# Substitutions in a minibinder against bacterial thymidine kinase

The target is a bacterial thymidine kinase, the enzyme that phosphorylates thymidine. The site combines a helix with neighbouring strands, where hydrophobic side chains lie among charged ones.

Target sequence: MVSKNHKKIGKLTVIAGPMFSGKTGKLVALVEVFTRMGHKVLTVKPAIDSRYSKNEIYSHDHRKTPALVVDGLSPDHIIDAITQQGVDKVIFDEVQFFDKEKVLEIIRKLKKLGIHVIASGLMYDYMRKPFGATPELMGLADERLELMAVCQKCGNLARHSERVRGGKFQVDVGAADKYIAVCERCHKIYK

Starting 65-residue binder: MIKLAILKEENGVDGAMEDEDGNEVFARAEFDEDGKPTLQRSSYDDPLEKRLAKALEKVVKEYLK

Predicted structure:
């Protein structure tokens, strides 16, 4: 129950989908539309996905937005860094790469401060196993958007990422060089 | 006072809408191969989202003209 002192708890929105479903482009678009509505928006991304060494995320149409890169900091330090920005909306990109317990704690505390949290990530790893905090966040969400890709084997809607190159660890950061989007029927594990 | 924000993109239109009570929704209309819009909506089906969807379809139709 929200206390009288806070009036309301912030909303949790979760955007999930496989690789190549347009998740990052959706986040950039949301930053733009929410900013046009008068909201202050911060994007946060995990350090592990810093192949580009940039404090930004990009969409296919060359739009970009600044992002706070988060590495091994404690939840309280991350929360302080976010609230210092004076924002009313926070977007977590690639949420599956954050430490699950830490990001759940951060999100719960940000919501108690009345901040609208948008989390985006992969539901499943390449073996169709739950990936990080994303499935639990989907269960907790006030709003859900499940994006789909086009299955690269049959052209139907795809909900999974198949690893075609690379190792057997759950986390193996890559793109089209390592992954394709596939539907459940076409998906192959161990090939 | 209902707030509406629209963002036109190469292959679609994104939008968000906020009503007087602070309820907020977002959606996207994309063009298919034939130029027909399809809607990508949040997981809830509510009246504000339906209003946003109608606004996006109107924008998409005018954009194609």
């Amino acid at each position: 129950m929200v206390s009288k002192n806070h009036k309301k708890i912030g909303k949790l929105t979760v955007i999930a989908g496989p690789m190549f479903s347009g998740k990052t482009g959706k986040l950039v678009a949301l930053v733009e539309v929410f900013t046009r509505m008068g909201h202050k928006v911060l994007t946060v991304k995990p350090a592990i996905d810093s192949r580009y060494s940039k404090n930004e995320i990009y969409s296919h149409d060359h739009r970009k937005t600044p992002a706070l890169v988060v590495d091994g900091l404690s939840p309280d330090h991350i929360i302080d860094a976010i609230t210092q920005q004076g924002v009313d909306k926070v977007i977590f990109d690639e949420v599956q790469f954050f430490d699950k317990e830490k990001v759940l704690e951060i999100i719960r505390k940000l919501k108690k401060l009345g901040i609208h949290v948008i989390a985006s990530g992969l539901m499943y790893d390449y073996m169709r196993k739950p990936f990080g905090a994303t499935p639990e966040l989907m269960g907790l969400a006030d709003e859900r958007l499940e994006l789909m890709a086009v299955c690269q084997k049959c052209g139907n809607l795809a909900r999974h990422s198949e690893r075609v190159r690379g190792g057997k660890f759950q986390v193996d950061v890559g793109a089209a060089d390592k992954y394709i989007a596939v539907c459940e029927r076409c998906h192959k594990i161990y090939k | 006072m209902i707030k509406l924000a629209i963002l036109k993109e190469e292959n679609g239109v994104d939008g968000a809408m906020e009503d007087e009570d602070g309820n907020e929704v977002f959606a996207r209309a994309e063009f298919d191969e034939d130029g027909k819009p399809t809607l990508q909506r949040s997981s809830y089906d509510d009246p504000l989202e339906k209003r946003l969807a109608k606004a996006l379809e109107k924008v998409v139709k005018e954009y194609l003209k």

All structures and outcomes here come from computational predictions of the complex and its interface, not from measurements. Each mutant is built on and compared with the reference, the best design so far.

## Mutant 1

The binder takes proline in place of Ser43, a loop residue with no steady target contact. Predicted binding trails that of the reference, and the mutant cannot be placed reliably on the target. Proline's rigid backbone may distort the loop.

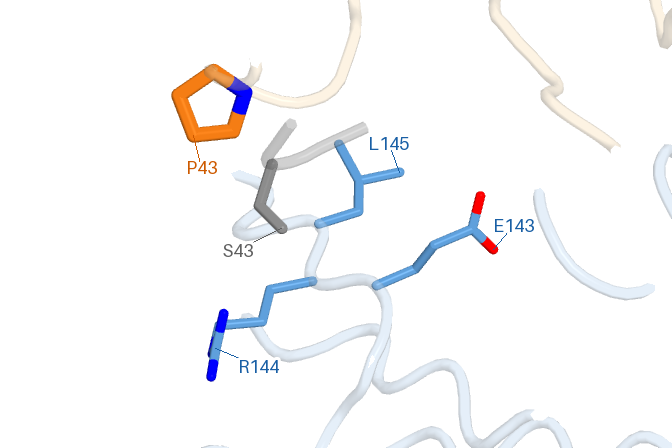
Proline in place of Ser43, overlaid on the reference pose near target Glu143, Arg144 and Leu145, with the old side chain gray, the new one orange and the target blue. Throughout, dashed lines are the polar contacts of just the one model drawn; the description keeps to bonds found in a majority of the models.

## Mutant 2

Strand 2 takes tyrosine in place of Asp14, which forms a salt bridge with target Lys26 and rests against target Ala29. Computationally, this binder compares unfavorably with the reference. No dependable pose emerges, perhaps because the ring is too bulky beside the target helix.

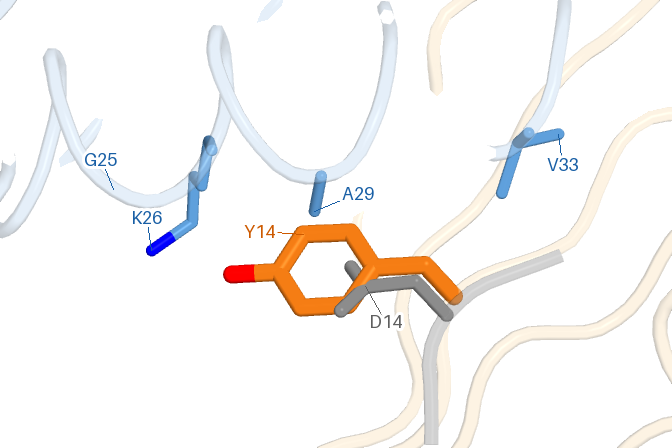
Tyrosine in place of Asp14, with target Lys26, Ala29 and Val33.

## Mutant 3

Strand 3 takes phenylalanine in place of Arg28, which only grazes target Lys26. The swap is predicted to make a far stronger binder, and it becomes the reference.

Phe28 lies against target Lys26, Leu30 and Leu145, while binder Glu30 gains a salt bridge to that lysine. The ring probably covers a hydrophobic patch that suits arginine poorly, and removes a positive charge from beside another.

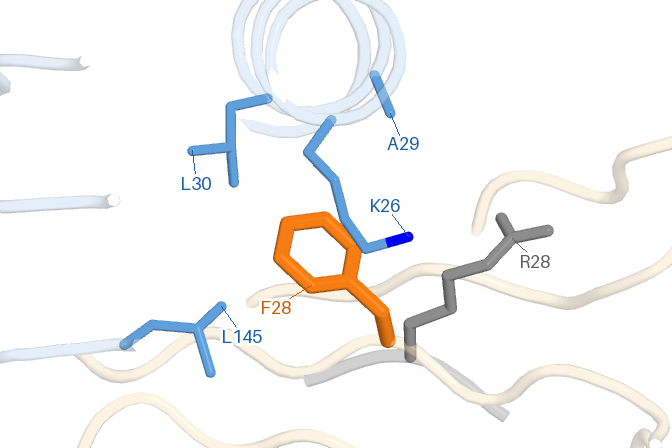
Phenylalanine in place of Arg28, with target Lys26, Leu30 and Leu145.

## Mutant 4

This mutant has tyrosine in place of Glu9, tryptophan in place of Ala16 and aspartate in place of Phe28. On strand 1, Glu9 pairs with target Arg63. On strand 2, Ala16 meets target Val33, Phe34 and Met37, while Phe28 covers target Lys26, Leu30 and Leu145.

The modelled interaction suffers greatly, with no reliable pose. A lost salt bridge, crowding at the helix or a charge on the hydrophobic patch could each contribute.

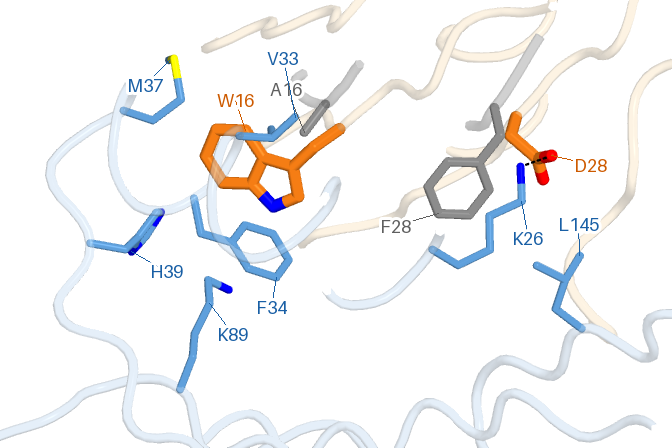
Tryptophan in place of Ala16 and aspartate in place of Phe28, with target Lys26, Val33, Phe34, Met37 and Leu145.

## Mutant 5

Strand 4 takes methionine in place of Arg41, which brushes target Arg144 and Leu145. Predicted binding improves greatly, and the substitution is carried forward.

Met41 itself only skims target Leu145. Elsewhere, binder Phe26 gains target Phe34 and Leu145, and binder Phe28 gains target Ile15. Binder Ala16 and Glu24 lose contact with target Val33 and Phe34, respectively. Removing a positive charge near target Arg144 may let the sheet settle differently, though methionine's own contact does not explain the gain.

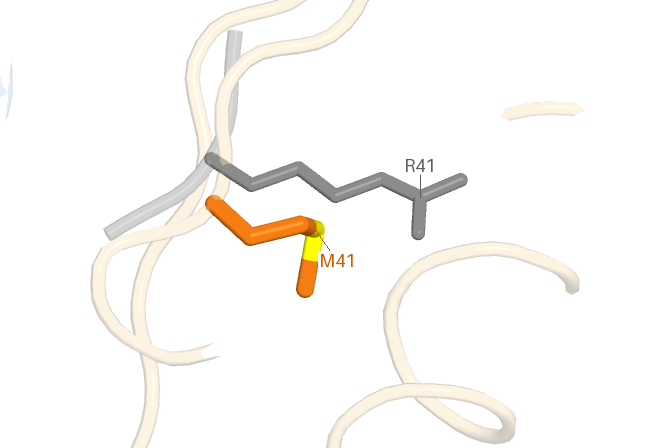
Methionine in place of Arg41, with no target residue close enough to draw.

## Mutant 6

Strand 1 takes tryptophan in place of Leu7, which sits against target Ala29 and Glu32. Applied to the reference, this disfavors predicted binding. Trp7 keeps both contacts, but binder Ile6 loses its backbone hydrogen bond to target Arg36, suggesting that the large ring displaces the strand.

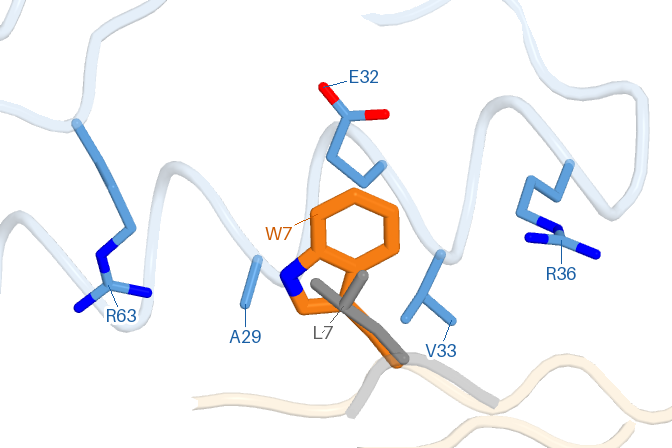
Tryptophan in place of Leu7, with target Ala29, Glu32 and Arg36.

## Mutant 7

Strand 1 takes alanine in place of Ile6, whose backbone bonds to target Arg36. Predicted binding resembles that of the reference, which stays unchanged. The hydrogen bond survives, and binder Phe28 adds a contact with target Leu147. This position seems to contribute mainly through its backbone.

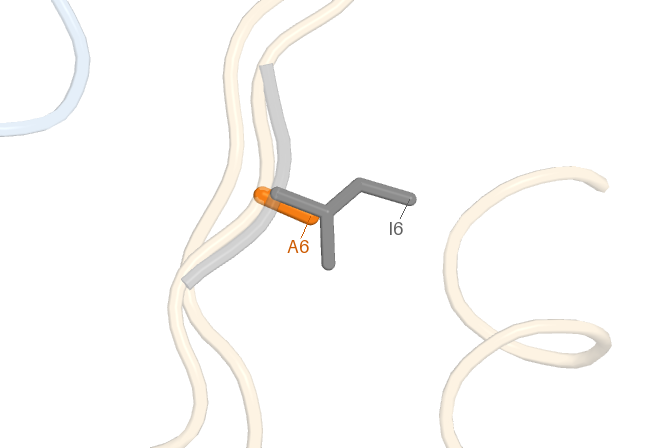
Alanine in place of Ile6, with no target residue within drawing range.

## Mutant 8

The binder's helix takes lysine in place of Glu57, which has no lasting target contact. Computationally, the mutant binds comparably to the reference and is not kept. Lys57 also stays clear of the target, which likely explains why reversing the charge matters little.

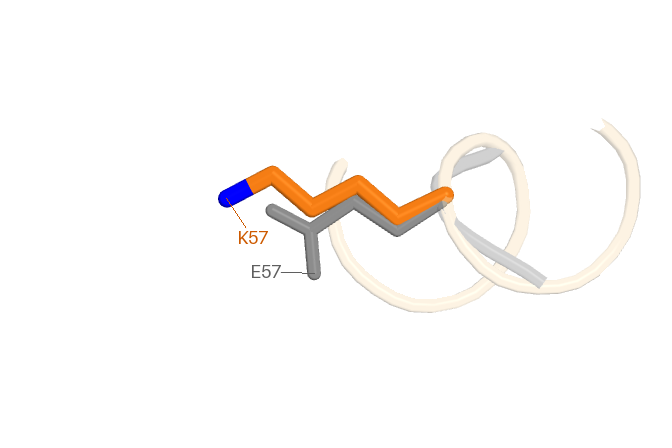
Lysine in place of Glu57, with no target residue near enough to show.

## Mutant 9

The loop takes asparagine in place of Ser43, which in the current reference touches target Glu143. The swap is expected to leave an equally good binder, so the reference stands. Asn43 keeps that contact, while binder Phe28 loses target Ile15. Either small polar residue appears acceptable here.

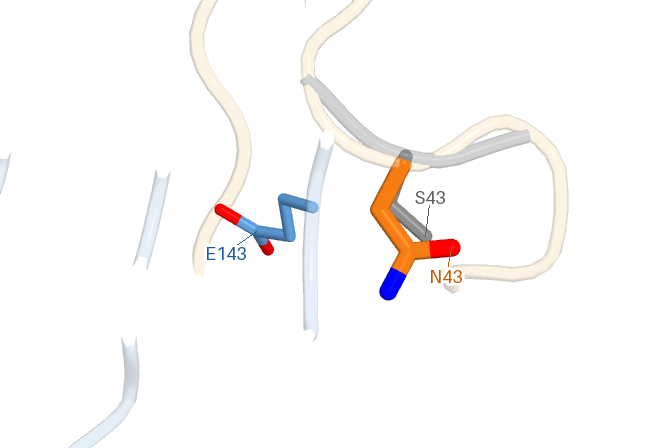
Asparagine in place of Ser43, with target Glu143.

## Mutant 10

This mutant has lysine in place of Glu9, valine in place of Phe26 and leucine in place of Phe28. Glu9 now forms salt bridges with target Lys26 and Arg63. On strand 3, Phe26 covers target Thr13, Leu30, Phe34 and Leu145, and Phe28 covers target Ile15, Lys26, Leu30 and Leu145.

The computed interaction suffers severely, and no trustworthy pose remains. Charge repulsion and reduced hydrophobic coverage are both plausible, but cannot be separated.

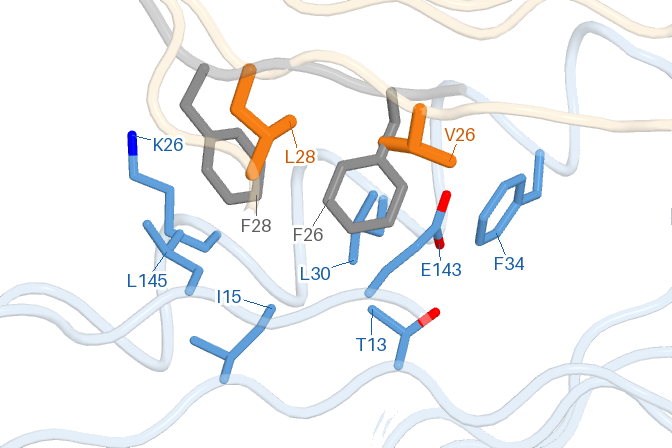
Valine in place of Phe26 and leucine in place of Phe28, with target Ile15, Leu30, Phe34 and Leu145.

## Mutant 11

The binder takes tyrosine in place of Phe28, the ring against target Ile15, Lys26, Leu30 and Leu145. Predicted binding worsens. Tyr28 retains target Lys26 and Leu145 but loses the other two. The added hydroxyl probably fits this nonpolar surface poorly and shifts the ring.

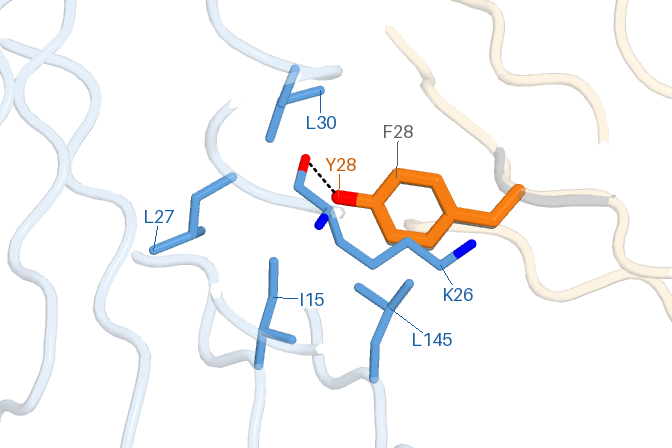
Tyrosine in place of Phe28, with target Ile15, Lys26, Leu30 and Leu145.

## Mutant 12

This mutant has valine in place of Lys3, leucine in place of Ala5 and tryptophan in place of Phe28. On strand 1, Lys3 grazes target Met37, and Ala5 nestles against target Val33 and Met37. Phe28 occupies the patch around target Leu30.

Together, the substitutions strongly disfavor modelled binding and leave the pose uncertain. Larger side chains at binder positions 5 and 28 may overfill the interface, though neither is tested alone.

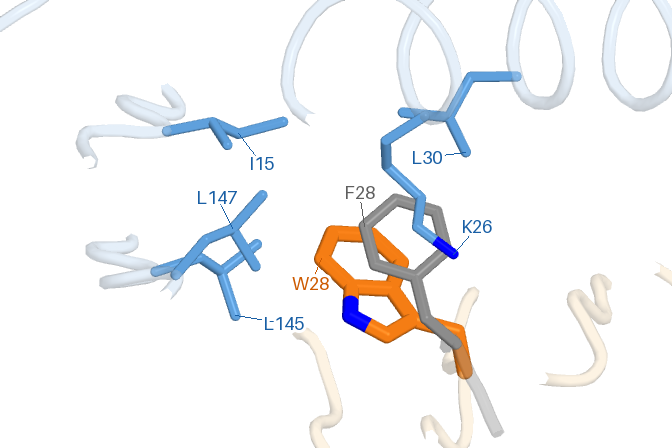
Tryptophan in place of Phe28, with target Ile15, Leu30, Leu145 and Leu147.

## Mutant 13

This mutant has threonine in place of Asp14, tyrosine in place of Phe26 and aspartate in place of Ser42. Asp14 meets target Lys26 and Ala29, and Phe26 covers target Thr13, Leu30, Phe34 and Leu145. Loop residue Ser42 lightly touches target Glu143, Arg144 and Leu145. Predicted binding trails that of the reference.

Thr14 contacts target Ala29 and Val33. Tyr26 exchanges target Phe34 and Leu145 for Glu143, while Asp42 touches target Glu143 and hydrogen-bonds to the backbone of target Arg144. Among other shifts, binder Gln40 loses its hydrogen bond to the backbone of target Glu146. Poorer ring packing or neighbouring acids could be responsible.

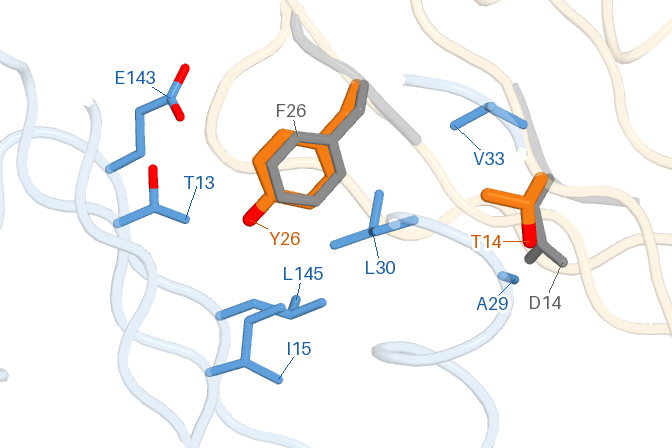
Tyrosine in place of Phe26 and threonine in place of Asp14, with target Thr13, Ala29, Leu30, Val33 and Glu143.

## Mutant 14

This mutant has isoleucine in place of Lys3, lysine in place of Leu7 and methionine in place of Phe28. Lys3 skims target Met37, Leu7 meets target Ala29 and Glu32, and Phe28 fills the hydrophobic patch.

The swaps are predicted to leave a far weaker binder, without a reliable pose. Flexible side chains may replace the packing of Leu7 and Phe28 poorly, but the cause is unresolved.

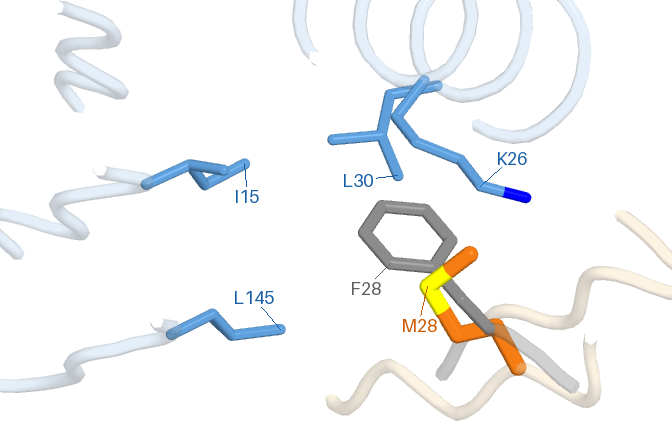
Methionine in place of Phe28, overlaid on the reference pose with target Ile15, Lys26, Leu30 and Leu145.

## Mutant 15

This mutant has threonine in place of Asp14, asparagine in place of Ser43 and alanine in place of Glu49. Asp14 pairs with target Lys26 and touches target Ala29, Ser43 meets target Glu143, and Glu49, on the binder's helix, has no steady target contact. The predicted interaction benefits, and this mutant becomes the reference.

Thr14 gives up the salt bridge and lies against target Ala29 and Val33, which may suit its methyl group. Asn43 keeps the loop contact, and Ala49 makes no steady one. Asparagine alone is neutral in mutant 9, and the other two substitutions are never isolated, so the gain belongs to the combination.

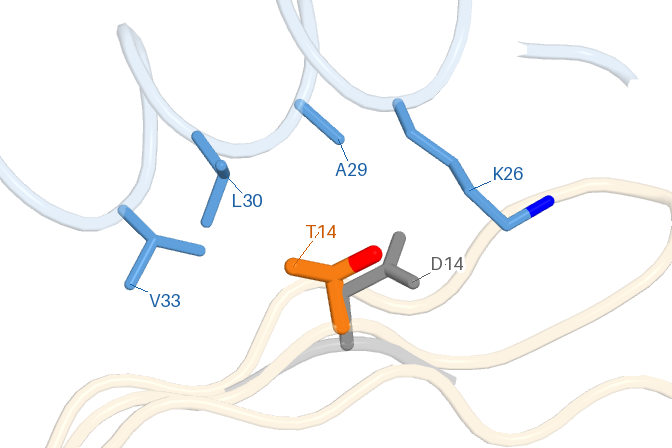
Threonine in place of Asp14, with target Lys26, Ala29 and Val33.

## The final design and what the target favors

Mutant 15 is the best design overall and is predicted to bind far better than the start. It carries Thr14, Phe28, Met41, Asn43 and Ala49.

Final sequence: MIKLAILKEENGVTGAMEDEDGNEVFAFAEFDEDGKPTLQMSNYDDPLAKRLAKALEKVVKEYLK

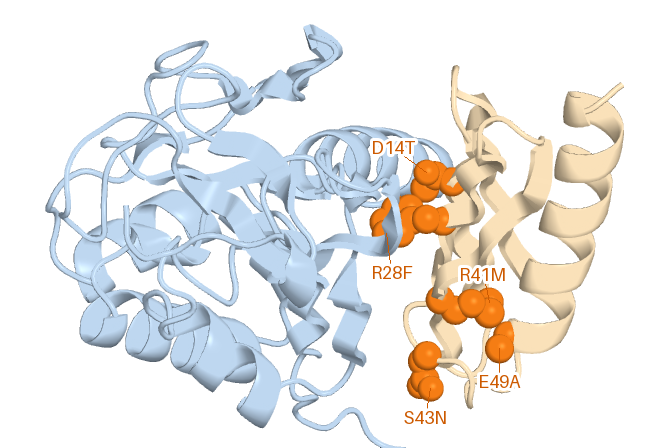
The final complex, with the target pale blue, the binder pale orange and side chains that differ from the start as orange spheres.

The predictions favor phenylalanines at binder positions 26 and 28, together covering target Ile15, Leu30, Phe34 and Leu145. The evidence is firmest at 28, since 26 changes only in combinations. They also favor methionine over arginine at binder position 41.

Along the target helix, the favored binder uses small or medium side chains at Ala5, Leu7, Thr14 and Ala16, plus a backbone hydrogen bond from position 6. Around this core, binder Glu9 pairs with target Arg63, Glu24 with target Lys11 and Lys89, and Glu30 with target Lys26.

In the binder, the predictions argue against bulky rings at 7 and 14, a charge or hydroxyl at 28, and proline at 43.